# Redesigning a Nanobody Against a CHRD Domain-Containing Protein

The target is a CHRD domain-containing protein from Alphaproteobacteria.

Target sequence: MSLPKLTTMAAAIAMLAAPAFAEQMMFTADLTPGAEVPPTDSSGSGSADVTVDTDAMTVSWTTTVEGLTGDPVAAHMHGPAEEGENAPPVIDMSDNLMEGSADITEEQIGQLQDGLLYVNVHTAQYPDGEVRGQLKAAE

Starting nanobody, numbered sequentially rather than by an antibody scheme: QVQLQESGGGLVQPGGSLRLSCAASGSISSIKFLGWYRQPPGKQREWVATILKSGFLEYADSVKGRFAISRDNAKNTVYLQMNDLKPEDTAVYYCNARRGRSESWGQGTQVTVSS

Predicted structure:
Amino acid sequence: MSLPKLTTMAAAIAMLAAPAFAEQMMFTADLTPGAEVPPTDSSGSGSADVTVDTDAMTVSWTTTVEGLTGDPVAAHMHGPAEEGENAPPVIDMSDNLMEGSADITEEQIGQLQDGLLYVNVHTAQYPDGEVRGQLKAAE
Amino acid sequence: QVQLQESGGGLVQPGGSLRLSCAASGSISSIKFLGWYRQPPGKQREWVATILKSGFLEYADSVKGRFAISRDNAKNTVYLQMNDLKPEDTAVYYCNARRGRSESWGQGTQVTVSS
Repeated sequence: MSLPKLTTMAAAIAMLAAPAFAEQMMFTADLTPGAEVPPTDSSGSGSADVTVDTDAMTVSWTTTVEGLTGDPVAAHMHGPAEEGENAPPVIDMSDNLMEGSADITEEQIGQLQDGLLYVNVHTAQYPDGEVRGQLKAAE
Repeated sequence: QVQLQESGGGLVQPGGSLRLSCAASGSISSIKFLGWYRQPPGKQREWVATILKSGFLEYADSVKGRFAISRDNAKNTVYLQMNDLKPEDTAVYYCNARRGRSESWGQGTQVTVSS
């Protein structure tokens, strides 16, 4: 007793990942207390890996933090600003600090490419930020 | 796309106070970033304050401790309370709203701090 094999090749149209040619850009930040303005006395640290998908017009991230004075109460990308200057929050990472995504604009992509966006992690003890780092292109 | 209209600007002496209002044409309760910017005479527009949907607040260093941003979702209005005003606070003040990729600016209200 053999069952007929209805091997319907539903040709799943393999969506080739050709969109890599539509530019994925990668950026990294080292998050330190010394990069805050003013610097914090924290023993905390962290890192952020950020990817921009220019077809979807999205930014995605993965972030690690350790040694903070408490759980983060907020986290954002801020800009435009150089190191040593404070800027408004422009991308909200707060609900998904460890891994998340958000919409991004062409202006913000340009700011990322110019090194003018930074990641900032806020805690109850450091409401203006405990650890911070500029996002720099990952070659 | 929300439309924004500022009001409450005017002439004030140093040390005085003003409260700016920004009325929105629609609901602001879902708008993630609401803020105030200003353009001093002959200078580029600069950030003043931001309030997030979550209630998180942040201020430029030059105004911290003197200015307070707030939002009233029921009235679809953003406020900027400006205390201890200084001549360098003289600028056109703009309200800004950002939701996703959409951004809206008001027309601006003039604040002049003059002795």

Every structure and binding outcome described here is a computational prediction, and none has been measured.

## Round 1: E58D

Binder Glu58, in CDR2, lies near the like charge of target Asp128. E58D keeps the carboxylate but shortens the side chain by a methylene group.

The predicted effect is negative. Asp58 rests against target Pro89 and is no longer close to Asp128. These contacts do not explain the result, though the shorter reach may matter. The starting sequence remains the working design, the best so far and the basis for the next comparison.

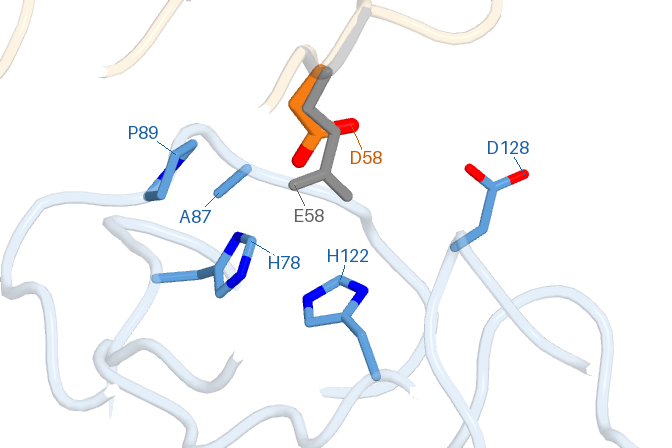
E58D, with the old side chain in gray, the new one in orange, and target His78, Ala87, Pro89, His122 and Asp128 in blue. Here and below, any dashes link polar atoms that lie close in one sampled model; the text goes by what most predictions agree on, which may be fewer bonds.

## Round 2: E58L

E58L exchanges the same glutamate, beside target Asp128, for an uncharged, hydrophobic side chain.

This replacement is expected to hurt. Leu58 meets target Pro89 and His122, while binder Leu52 trades its contact with Pro89 for one with target His76. Removing an apparent repulsion is not enough, which suggests that glutamate offers something leucine lacks. Glu58 stays.

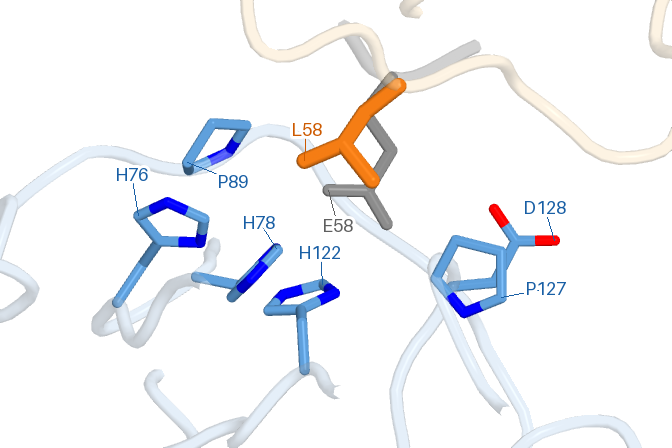
E58L among target His76, His78, Pro89, His122, Pro127 and Asp128.

## Round 3: F56W

Binder Phe56, also in CDR2, lies against Ala74, His76 and His122 on the target's strands. F56W substitutes a larger aromatic system.

The change is predicted to boost binding. Trp56 keeps those partners and extends to target Val73. Nearby, binder Glu58 is no longer close to target Asp128; it now touches target Pro89 and forms a hydrogen bond with His122. Both the broader indole surface and this new polar contact plausibly contribute. F56W enters the working design.

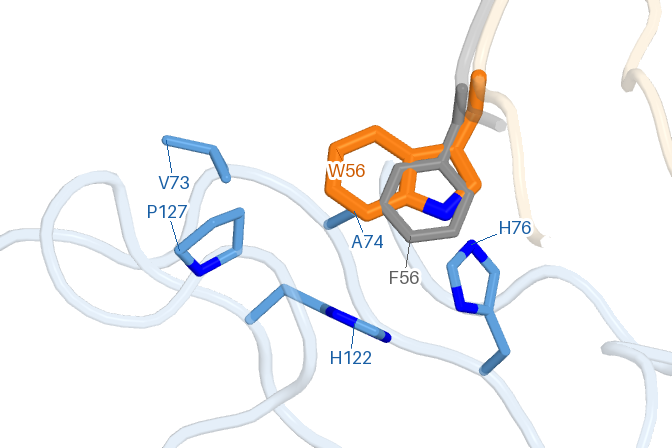
F56W beside target Val73, Ala74, His76, His122 and Pro127.

## Round 4: F33Y and G100L

In the binder's CDR1, Phe33 covers target Pro89, Val90 and Ile91; in CDR3, Gly100 only grazes target Asp103. F33Y adds a hydroxyl to the ring, and G100L adds a side chain where there was none.

Together they are predicted to destabilize the complex severely. Tyr33 forms hydrogen bonds with the target backbone at Val90 and Asp92 but retains packing only against Val90. Leu100 contacts Asp103, and binder Arg101 loses target Thr105. The new hydrogen bonds may not repay the lost nonpolar contact, or CDR3 may need glycine's flexibility. The effects cannot be separated, and neither replacement is kept.

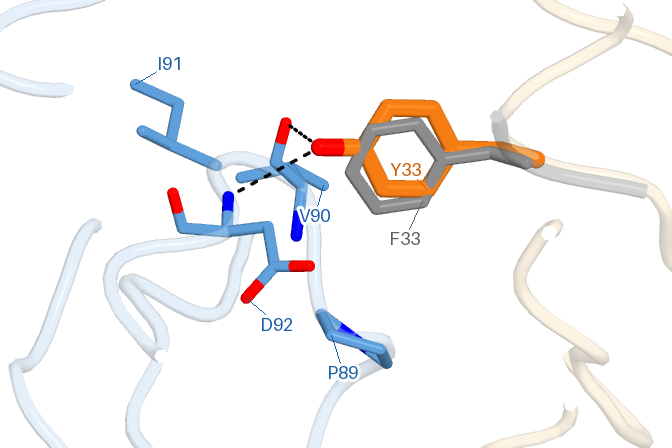
F33Y next to target Pro89, Val90, Ile91 and Asp92.

## Round 5: S30G

Binder Ser30, in CDR1, has no persistent partner on the target. S30G removes its side chain.

The replacement is predicted to be harmless, with no clear benefit. Gly30 also makes no lasting contact, consistent with a position outside the interface. The working design keeps serine.

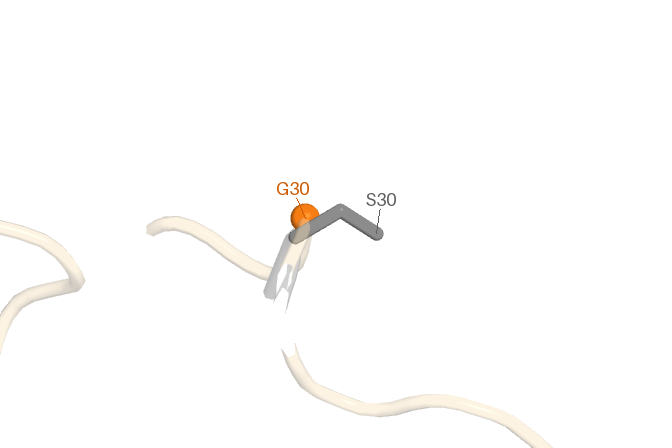
S30G, with no target residue near enough to be drawn.

## Round 6: L52F

Leu52, in the binder's CDR2, touches target Pro89 and Asp92. L52F puts an aromatic ring in place of its branched side chain.

The predicted effect is strongly negative. Phe52 keeps both partners and adds target His76. Binder Trp47 also gains target Pro89, binder Trp56 reaches target Pro127, and binder Glu58 forms a hydrogen bond with His76. Nothing here obviously accounts for the loss, although a bulky, rigid ring could strain the surrounding fit. More contacts need not mean a better design, and Leu52 is retained.

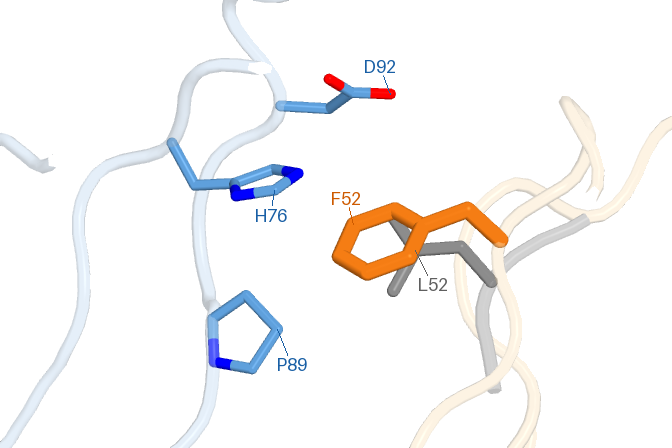
L52F alongside target His76, Pro89 and Asp92.

## Round 7: W56H

Binder Trp56 spans target Val73, Ala74, His76 and His122. W56H offers this patch a smaller, more polar ring.

Histidine is predicted to diminish binding. It still meets the target histidines but not Val73 or Ala74, and binder Leu52 loses target Asp92. Taken with the phenylalanine comparison, this suggests that the patch rewards a ring broad enough to reach its aliphatic end. Trp56 remains.

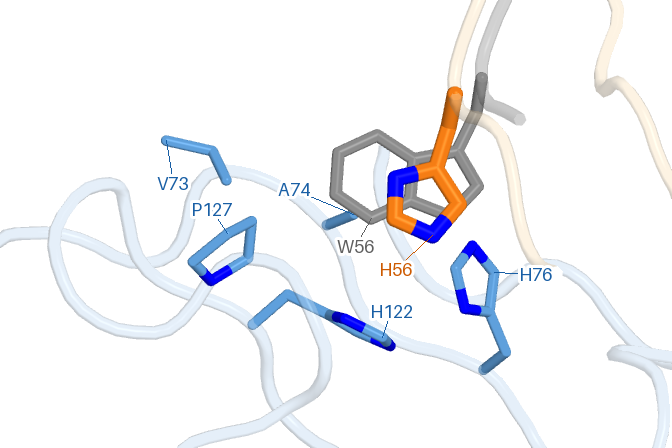
W56H with target Val73, Ala74, His76, His122 and Pro127.

## Round 8: W56P

W56P exchanges the same indole, which covers target Val73, Ala74, His76 and His122, for proline, whose side chain closes back onto the backbone.

This is expected to hurt a great deal. Pro56 merely brushes Ala74, and binder Leu52 again loses target Asp92. The likely cost is an almost uncovered patch, perhaps compounded by proline's restriction of the CDR2 backbone. The replacement is discarded.

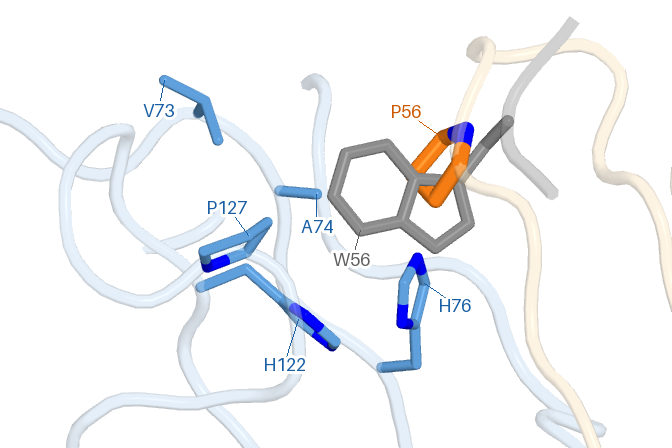
W56P facing target Val73, Ala74, His76, His122 and Pro127.

## Round 9: F33M

F33M changes binder Phe33 alone, replacing the ring that lies over target Pro89, Val90 and Ile91 with a flexible, nonpolar chain.

Methionine is predicted to diminish binding sharply. It touches the same target residues, so the identity of its partners gives no explanation. One possibility is that a flat, rigid ring fits this stretch more closely and gives up less conformational freedom on binding. Phe33 is kept.

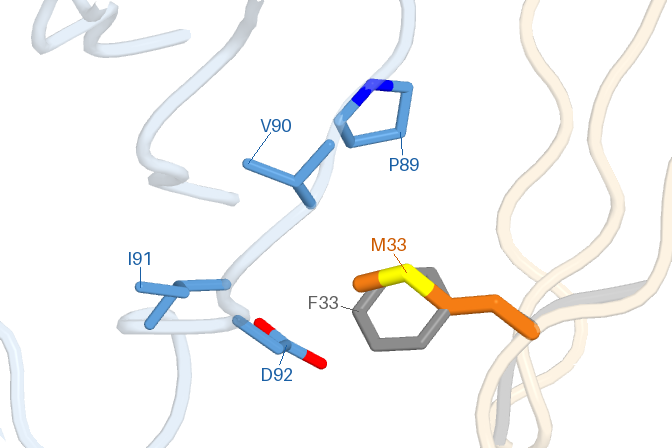
F33M against target Pro89, Val90, Ile91 and Asp92.

## Round 10: E58A

In the working design, binder Glu58 touches target Pro89 and forms a hydrogen bond with target His122. E58A trims it to a methyl group.

The predicted effect is negative and large. Ala58 preserves the Pro89 contact but cannot make the hydrogen bond. Elsewhere, binder Trp56 gains target Pro127 and binder Arg101 loses target Thr105. The missing bond to His122 is the most direct candidate for the cost, and glutamate stays.

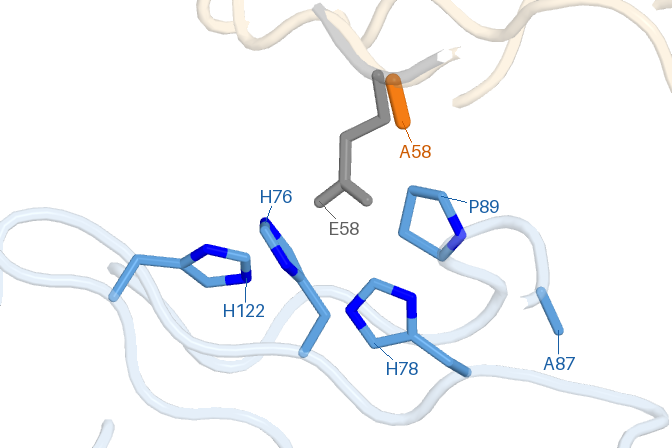
E58A near target His76, His78, Ala87, Pro89 and His122.

## Round 11: F33L

F33L places a branched aliphatic side chain where binder Phe33 meets target Pro89, Val90 and Ile91.

Leucine is predicted to destabilize the complex greatly. Of these partners it reaches only Val90, and binder Arg101 loses its packing against target Asp103. Since methionine also fares poorly, hydrophobicity alone seems insufficient here; the shape of the phenyl ring probably matters. The working design is unchanged.

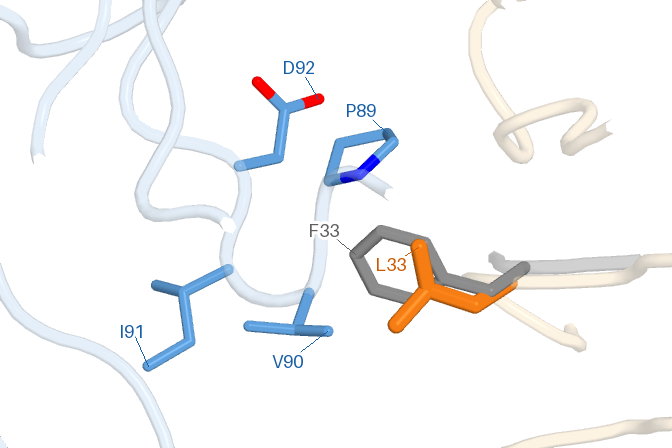
F33L beside target Pro89, Val90, Ile91 and Asp92.

## Round 12: E58T

E58T substitutes a short, hydroxyl-bearing residue for binder Glu58, the partner of target Pro89 and His122.

The replacement is expected to hurt badly. Thr58 touches Pro89 but forms no hydrogen bond with His122. Binder Trp56 picks up target Pro127, while binder Leu52 loses target Asp92. A polar group is apparently of little use here without glutamate's reach or charge. Threonine is not adopted.

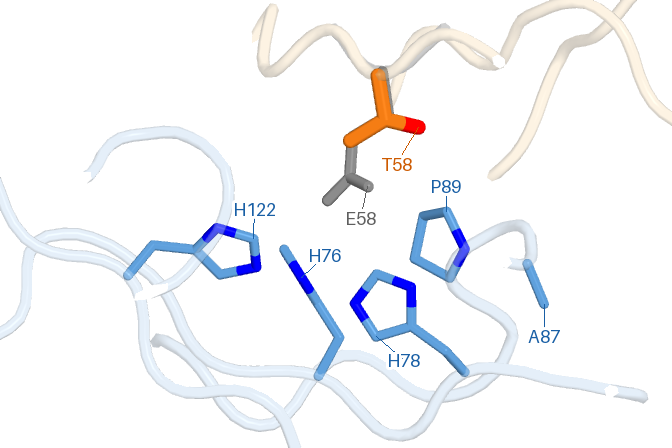
E58T among target His76, His78, Ala87, Pro89 and His122.

## Round 13: R98Q

Binder Arg98, in CDR3, forms a hydrogen bond with the backbone of target Val90. R98Q exchanges it for a shorter, neutral amide.

The predicted effect is positive. Gln98 makes only glancing contact with target Val90, Thr105 and Gln108, and binder Arg101 loses its packing against target Asp103. The contacts thus leave the gain unexplained. Perhaps a bulky, charged group costs more to accommodate here than its hydrogen bond returns. R98Q joins F56W in the working design.

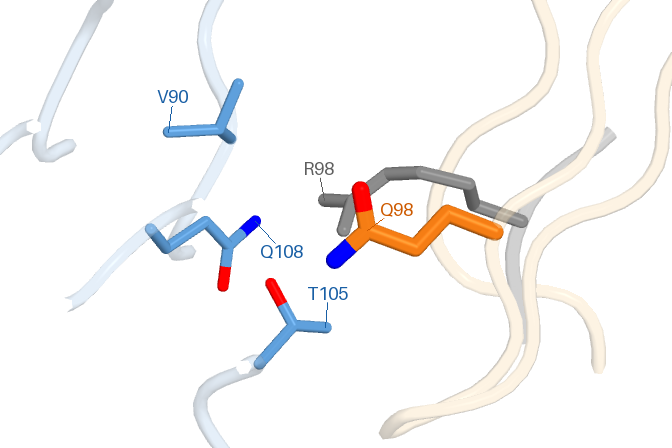
R98Q with target Val90, Thr105 and Gln108.

## Round 14: L52E

L52E introduces a negative charge where binder Leu52 rests against target Pro89 and Asp92.

Predicted binding is essentially unchanged. Glu52 lies against target His76 and forms a hydrogen bond with it, but also approaches the like charge of Asp92. Binder Gln98 gains a hydrogen bond to the target's Val90 backbone, and binder Arg101 a salt bridge to target Asp103. These gains may offset the repulsion. The position seems to tolerate a flexible polar chain better than a phenyl ring, but with no net advantage, Leu52 stays.

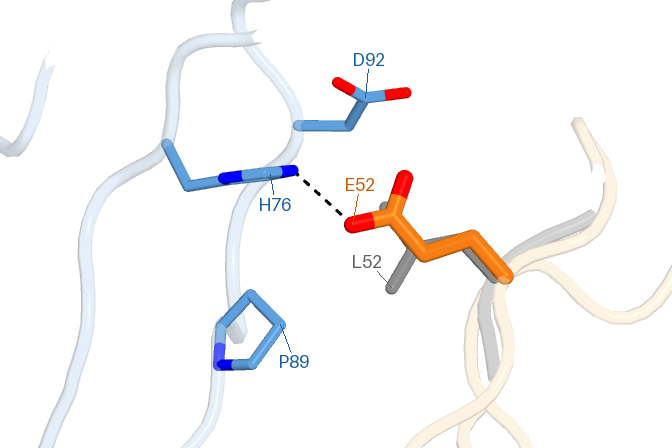
L52E next to target His76, Pro89 and Asp92.

## Round 15: E58L

E58L returns in a design that now carries Trp56 and Gln98. Here binder Glu58 contacts target Pro89 and is hydrogen-bonded to target His122.

Leucine is predicted to diminish binding greatly. It retains only Pro89, and new contacts elsewhere, including binder Trp56 with target Pro127 and binder Leu52 with target His76, do not compensate. The penalty exceeds that in round 2, plausibly because there is now a hydrogen bond to lose. The cost of a replacement can depend on its background. Glu58 is retained.

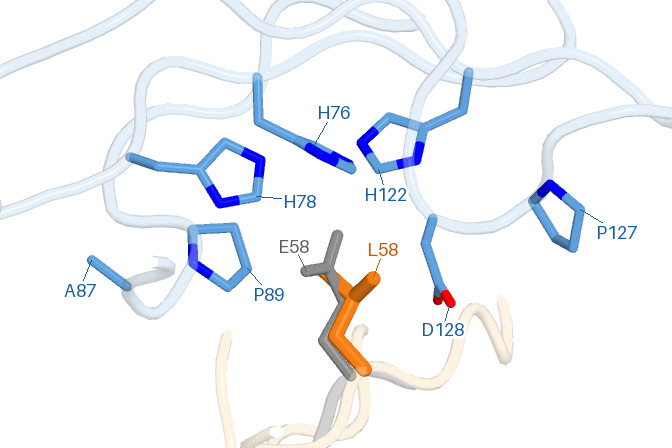
E58L surrounded by target His76, His78, Ala87, Pro89, His122, Pro127 and Asp128.

## Round 16: T50N and E58V

Binder Thr50 and Glu58, both in CDR2, touch target Pro89, and Glu58 also bonds to target His122. T50N introduces an amide and E58V a short, branched hydrocarbon.

The pair is predicted to be strongly destabilizing. Both new residues still meet Pro89, but the His122 hydrogen bond disappears, and binder Leu52 shifts from Pro89 to target His76. The other replacements at position 58 make valine a reasonable suspect, although the share due to Asn50 is unknown. Neither is carried forward.

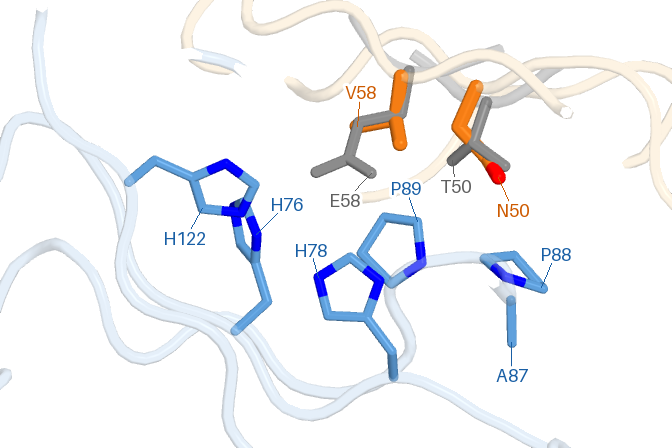
T50N and E58V with target His76, His78, Ala87, Pro88, Pro89 and His122.

## Round 17: K32Q and K53S

Binder Lys32 in CDR1 and Lys53 in CDR2 make no consistent contact with the target. K32Q and K53S replace their positive charges with neutral, polar groups.

The combination is predicted to be helpful. Neither Gln32 nor Ser53 gains a regular partner, so direct contacts do not explain why. The positions adjoin binder Phe33 and Leu52, and an indirect effect on loop shape or charge distribution is possible. Neither replacement can be credited alone, and both enter the working design.

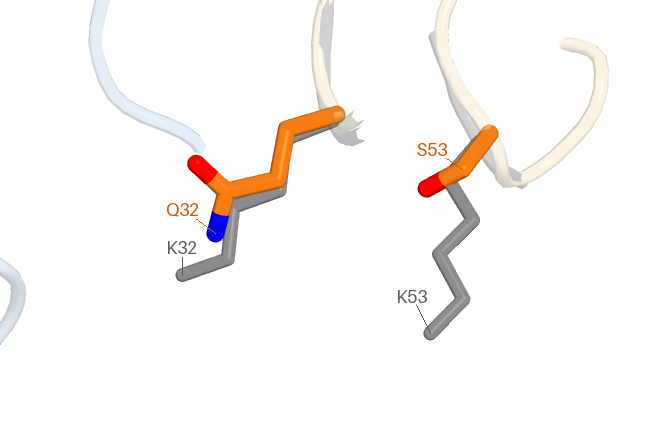
K32Q and K53S, with no target residue close enough to appear.

## Round 18: S30G

S30G is tried again, now with Gln32 nearby in CDR1. Binder Ser30 still has no sustained contact with the target.

The predicted effect is neutral. Gly30 likewise finds no partner, reinforcing the inference that this side chain contributes little to the interface. Serine is kept.

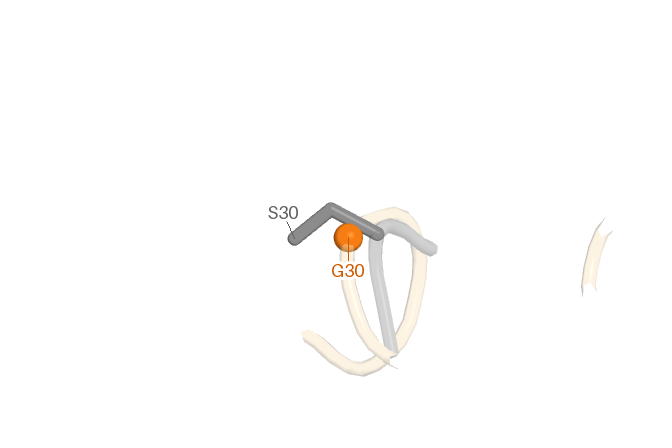
S30G in close-up, with no target residue within drawing range.

## The Final Design

The best design overall carries K32Q, K53S, F56W and R98Q. It is predicted to bind far better than the starting nanobody, and its interface is modelled with confidence.

Final sequence: QVQLQESGGGLVQPGGSLRLSCAASGSISSIQFLGWYRQPPGKQREWVATILSSGWLEYADSVKGRFAISRDNAKNTVYLQMNDLKPEDTAVYYCNAQRGRSESWGQGTQVTVSS

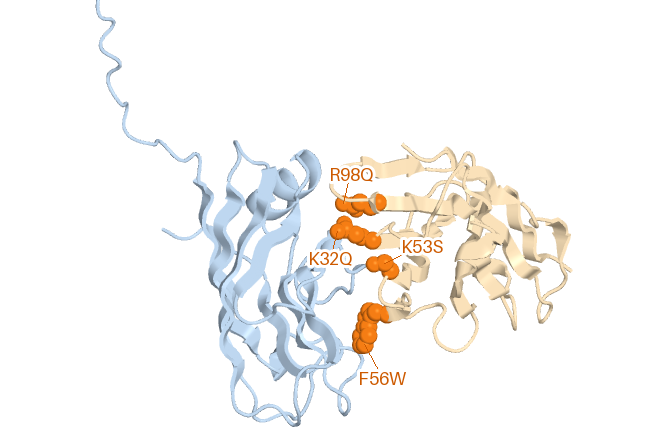
The whole final complex, with the target in pale blue, the binder in pale orange, and the side chains that differ from the start as orange spheres.

## What This Target Wants from a Binder

The predictions favor an interface carried by binder positions 33, 56 and 58. Position 33 prefers phenylalanine over target Pro89, Val90 and Ile91. Position 56 prefers tryptophan, broad enough to cover target Val73, Ala74, His76 and His122. Position 58 prefers glutamate, which can lie against Pro89 while reaching His122 with a hydrogen bond. At position 52, leucine and glutamate serve about equally well.

Other contacts surround this core, though no round tests them in isolation. Binder Trp47 meets target Ala87 and Pro88, binder Thr50 touches target Pro89, and binder Arg101 lies along target Met57, Ile104 and Thr105. In the binder's framework, Asp61 forms a hydrogen bond with target Asn86, and Lys64 a salt bridge with target Asp128. The predictions also favor glutamine over arginine at binder position 98 and, as a pair, neutral polar residues over lysines at 32 and 53.

They argue against aliphatic substitutes for Phe33, a phenyl ring at 52, and smaller rings at 56, especially proline. They also consistently disfavor shortening or neutralizing Glu58, even when a nearby acidic residue on the target makes it look like a liability.